# Fitting a nanobody to an algal FAS1 domain

The surface we are looking at is a largely helical face of a FAS1 domain-containing protein from the Scenedesmaceae, a family of green algae. Leucines, methionines and alanines cover much of it, with loops and polar side chains alongside. The binder laid over this patch was a 122-residue nanobody.

Here is the target: MIMDAVAKDAATKAMLRLPLNVTAFVPTDTAFAKAAAKFGLGNDTSKLMANTCLLNALLKYHIMSPGMTQAKLATITSKNSMLVVSSTVNGATKTTAKVLKFKVEGNNIRVQGGATSATLGKIRNVVAGKGILHNVDHVLLPSANLTTLAQMTGCKVTL

And here is the starting nanobody: QVQLVESGGGLVQAGGSLRLSCAASGRTLDNYVVGWFRQAPGKERDIVAAINLLLDSTYYADSVKGRFTISRDNAKNTVYLQMNSLKPEDTAVYYCNAQQITFGPKGRENSWGQGTQVTVSS

The two are predicted to dock like this:
Amino acid sequence: MIMDAVAKDAATKAMLRLPLNVTAFVPTDTAFAKAAAKFGLGNDTSKLMANTCLLNALLKYHIMSPGMTQAKLATITSKNSMLVVSSTVNGATKTTAKVLKFKVEGNNIRVQGGATSATLGKIRNVVAGKGILHNVDHVLLPSANLTTLAQMTGCKVTL
Amino acid sequence: QVQLVESGGGLVQAGGSLRLSCAASGRTLDNYVVGWFRQAPGKERDIVAAINLLLDSTYYADSVKGRFTISRDNAKNTVYLQMNSLKPEDTAVYYCNAQQITFGPKGRENSWGQGTQVTVSS
Repeated sequence: MIMDAVAKDAATKAMLRLPLNVTAFVPTDTAFAKAAAKFGLGNDTSKLMANTCLLNALLKYHIMSPGMTQAKLATITSKNSMLVVSSTVNGATKTTAKVLKFKVEGNNIRVQGGATSATLGKIRNVVAGKGILHNVDHVLLPSANLTTLAQMTGCKVTL
Repeated sequence: QVQLVESGGGLVQAGGSLRLSCAASGRTLDNYVVGWFRQAPGKERDIVAAINLLLDSTYYADSVKGRFTISRDNAKNTVYLQMNSLKPEDTAVYYCNAQQITFGPKGRENSWGQGTQVTVSS
């Protein structure tokens, strides 16, 4: 289920209304299990969830600004995600946002990451404060394998 | 599970300042939303300020804008609320709350501290 649309707790409701003007792509549990399998972890997502550095990088890759409905996503071809990676060029630090691409497919949107793409799930256009949430059927990955993802993000591979 | 301990409350004269701390243990807060709430006697617990530690965004209730500042120290795994120009109506028990940002519904789980009393005398 998309995060907290049905929250009953007053504190949770108040914090969900914070003015984060973002779009978040929320993988289904099945999508997350597929990603764990792709990384050689079987259907067990626990090792991936325990690596907070990698998890935070993936969380940022699924978030972009501003909040965009499906209809608005249909009007763009690309957008920077919140995942920013650093590199050194000629002794100077350079930061690069990892990009998500968008393609209209029938009555749906294909969200294309560097190594995977996903289609919006049935639960979409969910308003949370100023933000918009969409389920997606695959985890968006900027890289095809876990080692490259760790190197890209600067995280330690301890899986 | 993250455990939260508030500190820094006390008695202060109107116009004074206090800094509250919300120290976390058990897990790092780097993918949490942390909020400060306050509850005066006979009133509901209201949000005061919040910080999204993954995305580095902040929120302030209108009643505290310009007087209160929320901030973080990642090395100490601690979130602060700097309270300036305090008024008697700021008197309350202050609580911090931490909610983990995650892909699934487990982000609905949250943790509360025990609270710290702030009393502003005229």

Numbering runs sequentially along each chain, with no antibody scheme. Every structure and outcome I describe was computed, and nothing was measured.

In the starting model, the nanobody's CDR1 met the target's Asn56, CDR2 reached from Leu18 to Met82, and CDR3 stretched from Asp4 to a hollow lined by Phe32. Framework residues lay against the target's Ala11, Met15 and Leu18. Each step put mutations into the running best, and they stayed only if the prediction improved.

## 1. L54I/T102D

Owing to L54I/T102D, the predicted complex weakened sharply. The binder's Leu54, in CDR2, had rested against the target's Asn56, Leu59 and Lys60, while Thr102, in CDR3, had only grazed Met49 and Leu59. The variant could not be placed reliably. Branching near the backbone at 54, or a charge beside greasy residues at 102, might have been responsible.

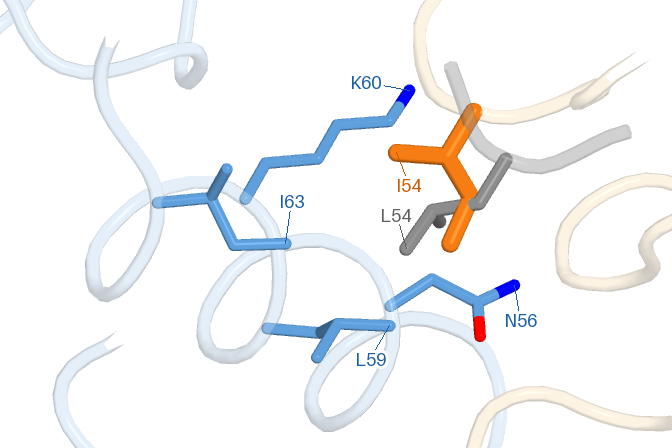
L54I, with the old side chain in gray, the new one in orange, and the target's Asn56, Leu59, Lys60 and Ile63 in blue. Throughout, dashed lines are the polar contacts of just the one model drawn; a bond that most other predictions lack is treated as absent in the text.

## 2. S57T/T102P

Incorporating S57T/T102P boosted predicted affinity, and this became the running best. In CDR2, Thr57 settled against the target's Leu20, which serine had only brushed. Pro102 made no lasting contact, but the binder's nearby Pro105 gained contacts with the target's Phe32 and Met49, while its Asn110 lost a hydrogen bond to Thr12. Threonine's extra methyl may have helped, or proline may have stiffened CDR3; the pair cannot tell us which.

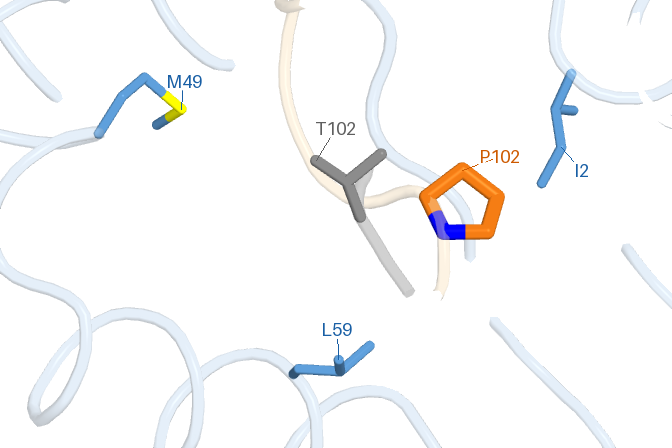
T102P with the target's Ile2, Met49 and Leu59.

## 3. G104M

With G104M in place, the nanobody plausibly bound far worse, going by the prediction. Gly104, in CDR3, had lightly touched the target's Asp29, Phe32 and Met49. Methionine lay against Met49 and Leu55, but the binder's Phe103 lost that same leucine, and its Ile47 lost Ala14. The Asn110 hydrogen bond to the target's Thr12 returned. I infer that this part of the loop needed glycine's small size or backbone freedom.

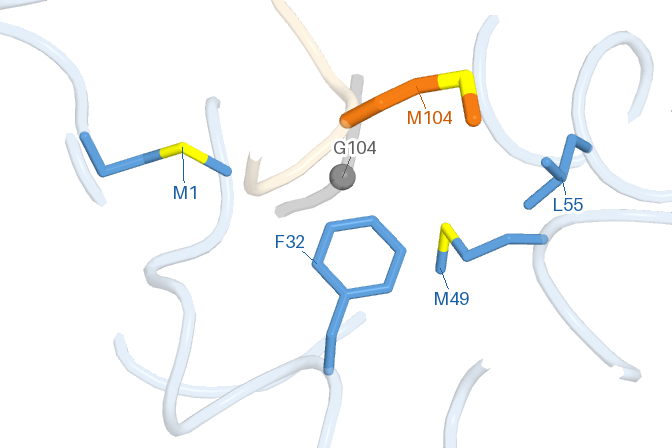
G104M with the target's Met1, Phe32, Met49 and Leu55.

## 4. F103P

The F103P variant's modelled binding fell far below that of the running best. Phe103, in CDR3, had filled a hollow formed by the target's Pro27, Phe32, Leu55, Leu58, Leu59 and His62. With proline, no dependable binding arrangement emerged. A large aromatic ring suits such a hydrophobic pocket, and proline probably left it empty while also constraining the backbone.

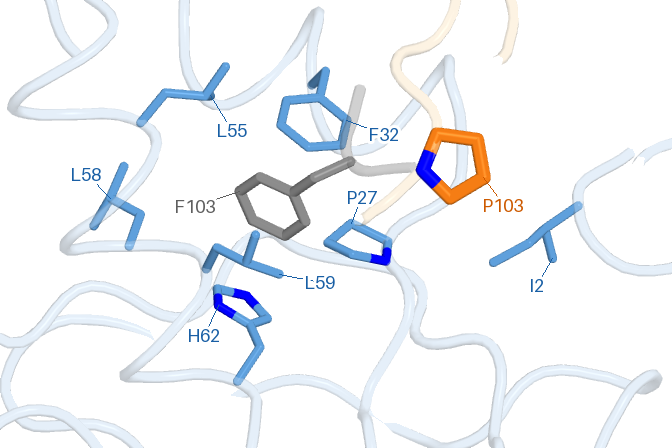
F103P laid onto the earlier design's pose, with the target's Pro27, Phe32, Leu55, Leu58, Leu59 and His62.

## 5. Q99V

With Q99V installed, the nanobody was predicted to be a roughly equivalent binder. Gln99, in CDR3, had lain against the target's Thr12 and Met15, whereas valine lay against Ala11. One contact patch on the helix apparently substituted for another, and glutamine stayed.

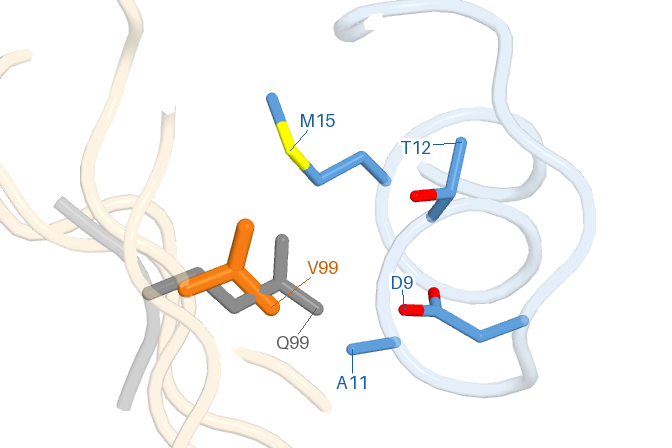
Q99V with the target's Asp9, Ala11, Thr12 and Met15.

## 6. G104H

Under G104H, computed binding was much worse. Where glycine had barely met the surface, histidine pressed against the target's Met49 and Leu55, and the binder's Phe103 again lost its contact with that leucine. Notice that two chemically different side chains did the same thing, which suggests trouble with having a side chain here at all.

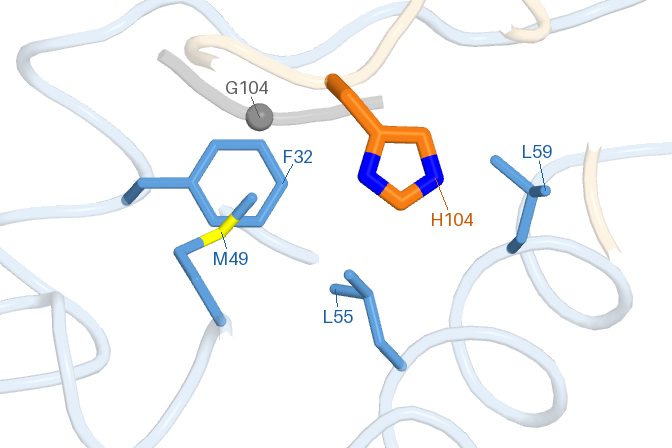
G104H with the target's Phe32, Met49, Leu55 and Leu59.

## 7. V33M/G104V

Owing to V33M/G104V, the modelled complex became much weaker. In CDR1, Met33 kept valine's contact with the target's Met15 and added Leu18, while Val104 leaned on Met49. This time Phe103 lost nothing, so the contacts did not explain the drop. The result fitted a need for glycine at 104, although Met33 may have contributed.

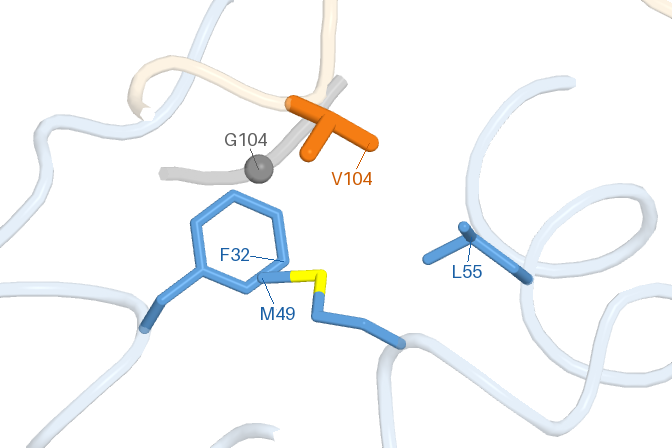
G104V with the target's Phe32, Met49 and Leu55.

## 8. L54F/K106L

Incorporating L54F/K106L greatly reduced predicted affinity. The binder's Leu54 had been seated against the target's Leu59 and Lys60, and Lys106, in CDR3, had just skimmed Met49. The variant's position on the target was too uncertain to read contacts from. Phenylalanine may have fitted leucine's seat poorly, but I cannot separate that from the loss of the lysine.

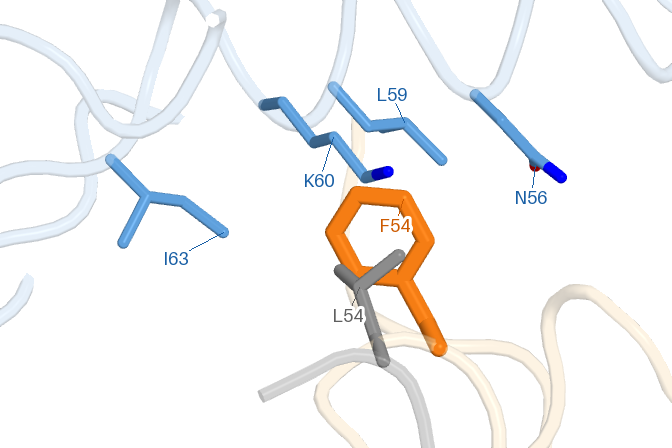
L54F with the target's Asn56, Leu59, Lys60 and Ile63.

## 9. V33M/L54W

With V33M/L54W in place, the prediction pointed to far poorer binding. Val33 had touched the target's Met15, and Leu54 its Leu59 and Lys60; afterwards there was no trustworthy pose. Isoleucine, phenylalanine and tryptophan at 54 had now each accompanied this result. That suggested a site shaped for leucine, though each had come with a second mutation.

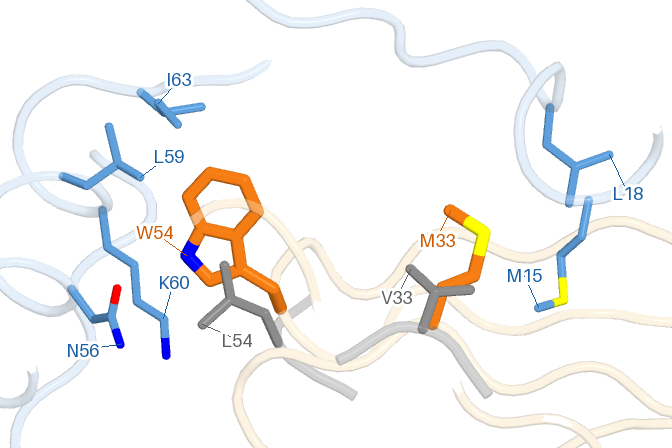
V33M/L54W with the target's Met15, Leu18, Asn56, Leu59, Lys60 and Ile63.

## 10. D30L

The D30L variant underperformed the running best in predicted binding. Asp30, in CDR1, had hydrogen-bonded to the target's Asn56, which leucine could only graze. The binder's Asn31 lost its hydrogen bond to Asn56 too, although Asn110 regained one to Thr12. An amide offers both a donor and an acceptor, and a hydrocarbon side chain presumably made a poor partner for it.

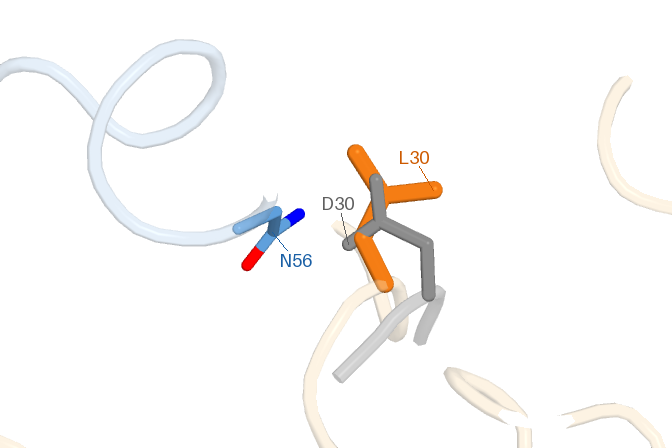
D30L with the target's Asn56.

## 11. P105E

With P105E installed, the nanobody was expected to be an inferior binder. Pro105, in CDR3, had nestled against the target's Asp29, Phe32 and Met49. Glutamate instead met Met1, Thr28 and Asp29, forming hydrogen bonds with Asp29 that involved backbone atoms, and the binder's Asn110 again bonded to Thr12. But the hydrophobic contacts with Phe32 and Met49 were gone, and two negative charges now sat close together, which probably outweighed those gains.

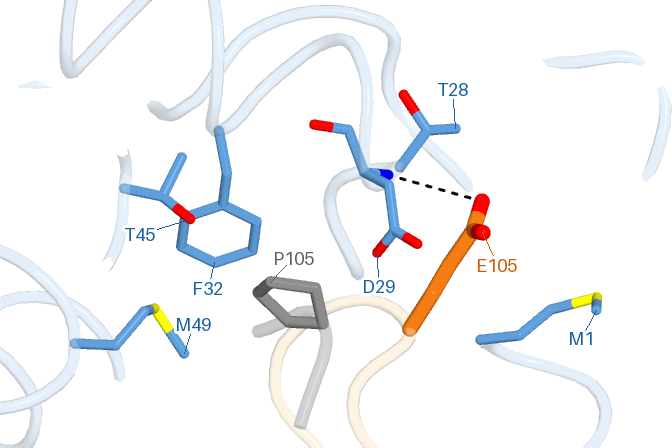
P105E with the target's Met1, Thr28, Asp29, Phe32, Thr45 and Met49.

## 12. P105L

Under P105L, modelled binding was worse. Leucine kept proline's contacts with the target's Asp29 and Phe32 but exchanged Met49 for Thr45. No charge was involved here, so being hydrophobic was apparently not enough. Proline's compact ring, or its hold on the backbone, seemed to matter.

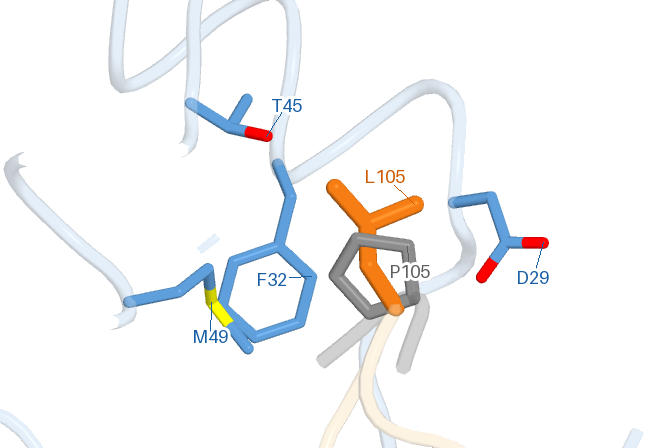
P105L with the target's Asp29, Phe32, Thr45 and Met49.

## 13. P105I/K106Y

Owing to P105I/K106Y, the computed complex weakened severely. Ile105 gave up proline's seat on the target's Asp29, Phe32 and Met49 and only brushed Met1. Tyr106 skimmed Ala5, where lysine had skimmed Met49. The loop evidently faced a different part of the target, and either mutation could have driven that shift.

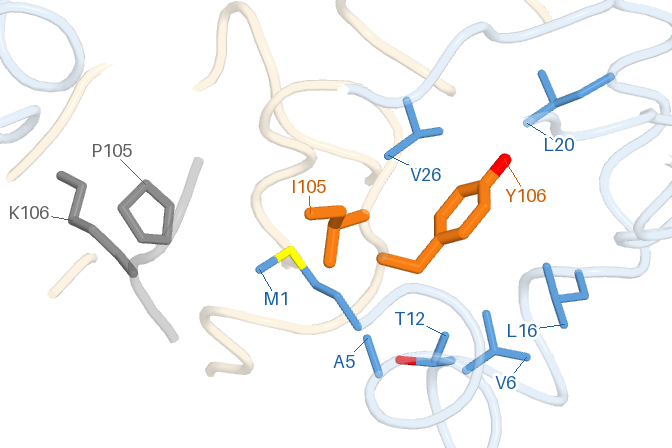
P105I/K106Y, with the old binder laid onto the new pose and the target's Met1, Ala5, Val6, Thr12, Leu16, Leu20 and Val26.

## 14. P105F

Incorporating P105F reduced expected affinity. Phenylalanine held on to the target's Met49 but lost Asp29 and Phe32. None of the replacements had reproduced proline's full set of contacts, so I read this as a site that favored a small, rigid ring over added bulk.

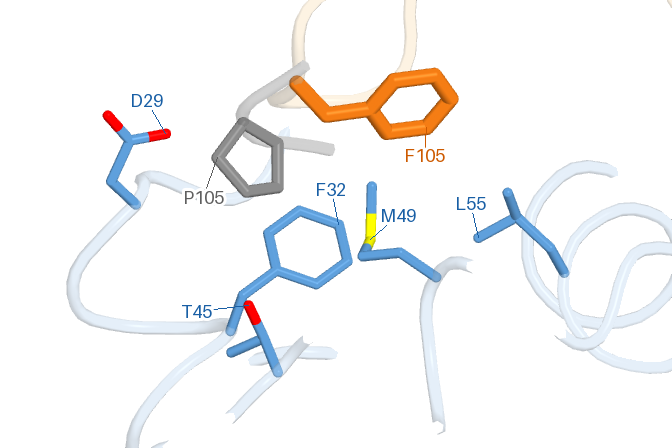
P105F with the target's Asp29, Phe32, Thr45, Met49 and Leu55.

## 15. D30S

With D30S in place, the nanobody plausibly bound better, according to the prediction, and this became the running best. Serine hydrogen-bonded to the target's Asn56 just as aspartate had, so the contacts alone did not account for the gain. Perhaps a small neutral hydroxyl made the bond without the cost of stripping water from a charge.

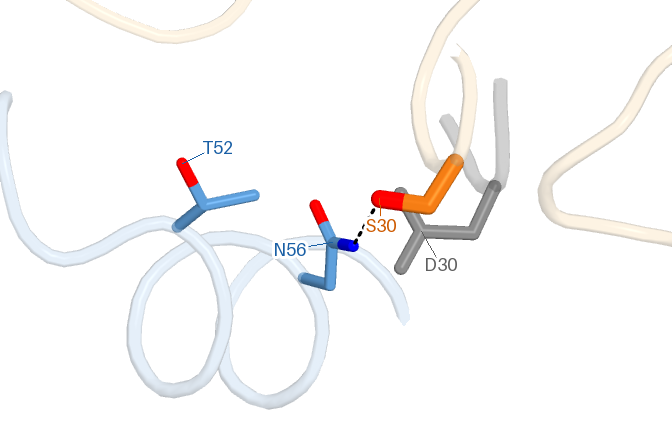
D30S with the target's Thr52 and Asn56.

## 16. S30F

The S30F variant's predicted binding trailed the running best by a wide margin. Phenylalanine lay against the target's Thr52 and gave up serine's hydrogen bond to Asn56. The binder's Asn31 lost both its hydrogen bond and its packing with Asn56, while Pro102 picked up Ile2. As with leucine, a bulky nonpolar group at 30 seemed to disturb its neighbor as well.

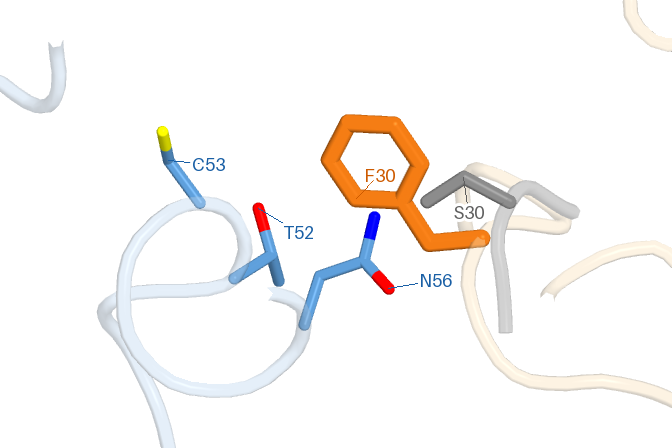
S30F with the target's Thr52, Cys53 and Asn56.

## 17. G107A/N110T

With G107A/N110T installed, the nanobody came out as about an equal binder in the prediction, and neither mutation was kept. Both sit in CDR3. Position 107 had no lasting contact before or after. Asn110, which by then hydrogen-bonded to the target's Asp9, became a threonine with no regular partner, suggesting that this bond contributed little.

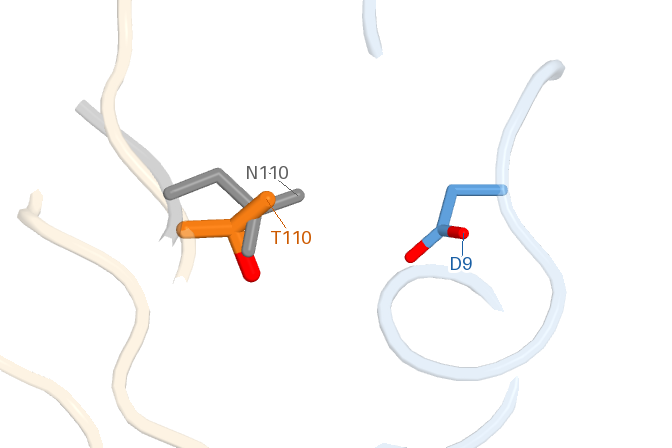
N110T with the target's Asp9.

## 18. T57V/N110G

Under T57V/N110G, predicted binding was better, and the pair joined the running best. Val57 kept threonine's contact with the target's Leu20 and added Pro19, while Gly110 dropped the hydrogen bond to Asp9. The binder's Tyr59 traded Pro19 for Arg17, and its Gln99 lost Thr12. Swapping a hydroxyl for a methyl plausibly suited this nonpolar loop, but glycine's share of the gain remained unknown.

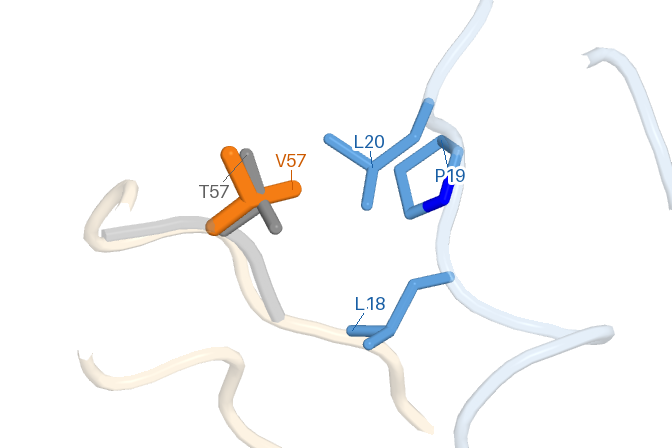
T57V with the target's Leu18, Pro19 and Leu20.

## What this target wants

That last variant was the best overall. It carried D30S, S57V (by way of threonine), T102P and N110G, and it was predicted to bind far better than the start, with a confidently modelled interface.

Here is its sequence: QVQLVESGGGLVQAGGSLRLSCAASGRTLSNYVVGWFRQAPGKERDIVAAINLLLDVTYYADSVKGRFTISRDNAKNTVYLQMNSLKPEDTAVYYCNAQQIPFGPKGREGSWGQGTQVTVSS

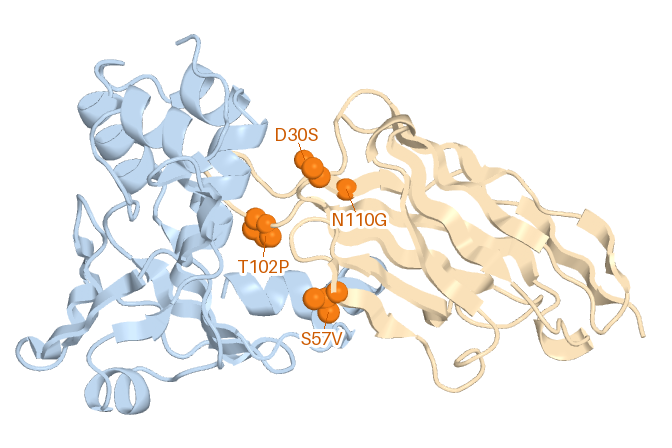
The whole final complex, with the target in pale blue, the binder in pale orange, and side chains that differ from the start as orange spheres.

So what did the predictions favor? In CDR3, they favored an aromatic Phe103 in the target's hydrophobic hollow, glycine at 104, and Pro105 against the target's Asp29, Phe32 and Met49. In CDR1, they favored a small polar residue at 30, joining Asn31 in hydrogen bonding to the target's Asn56. In CDR2, they favored leucine at 54 against the target's Asn56, Leu59 and Lys60, and a compact nonpolar residue at 57 against Pro19 and Leu20, though that evidence came from paired mutations. Positions 99, 107 and 110 looked more forgiving.

The predictions argued against proline at 103, side chains at 104, acidic or bulkier replacements for Pro105, and large hydrophobic groups at 30. Above all, they favored keeping the close fit of residues 103 to 105, even when a replacement offered new contacts of its own.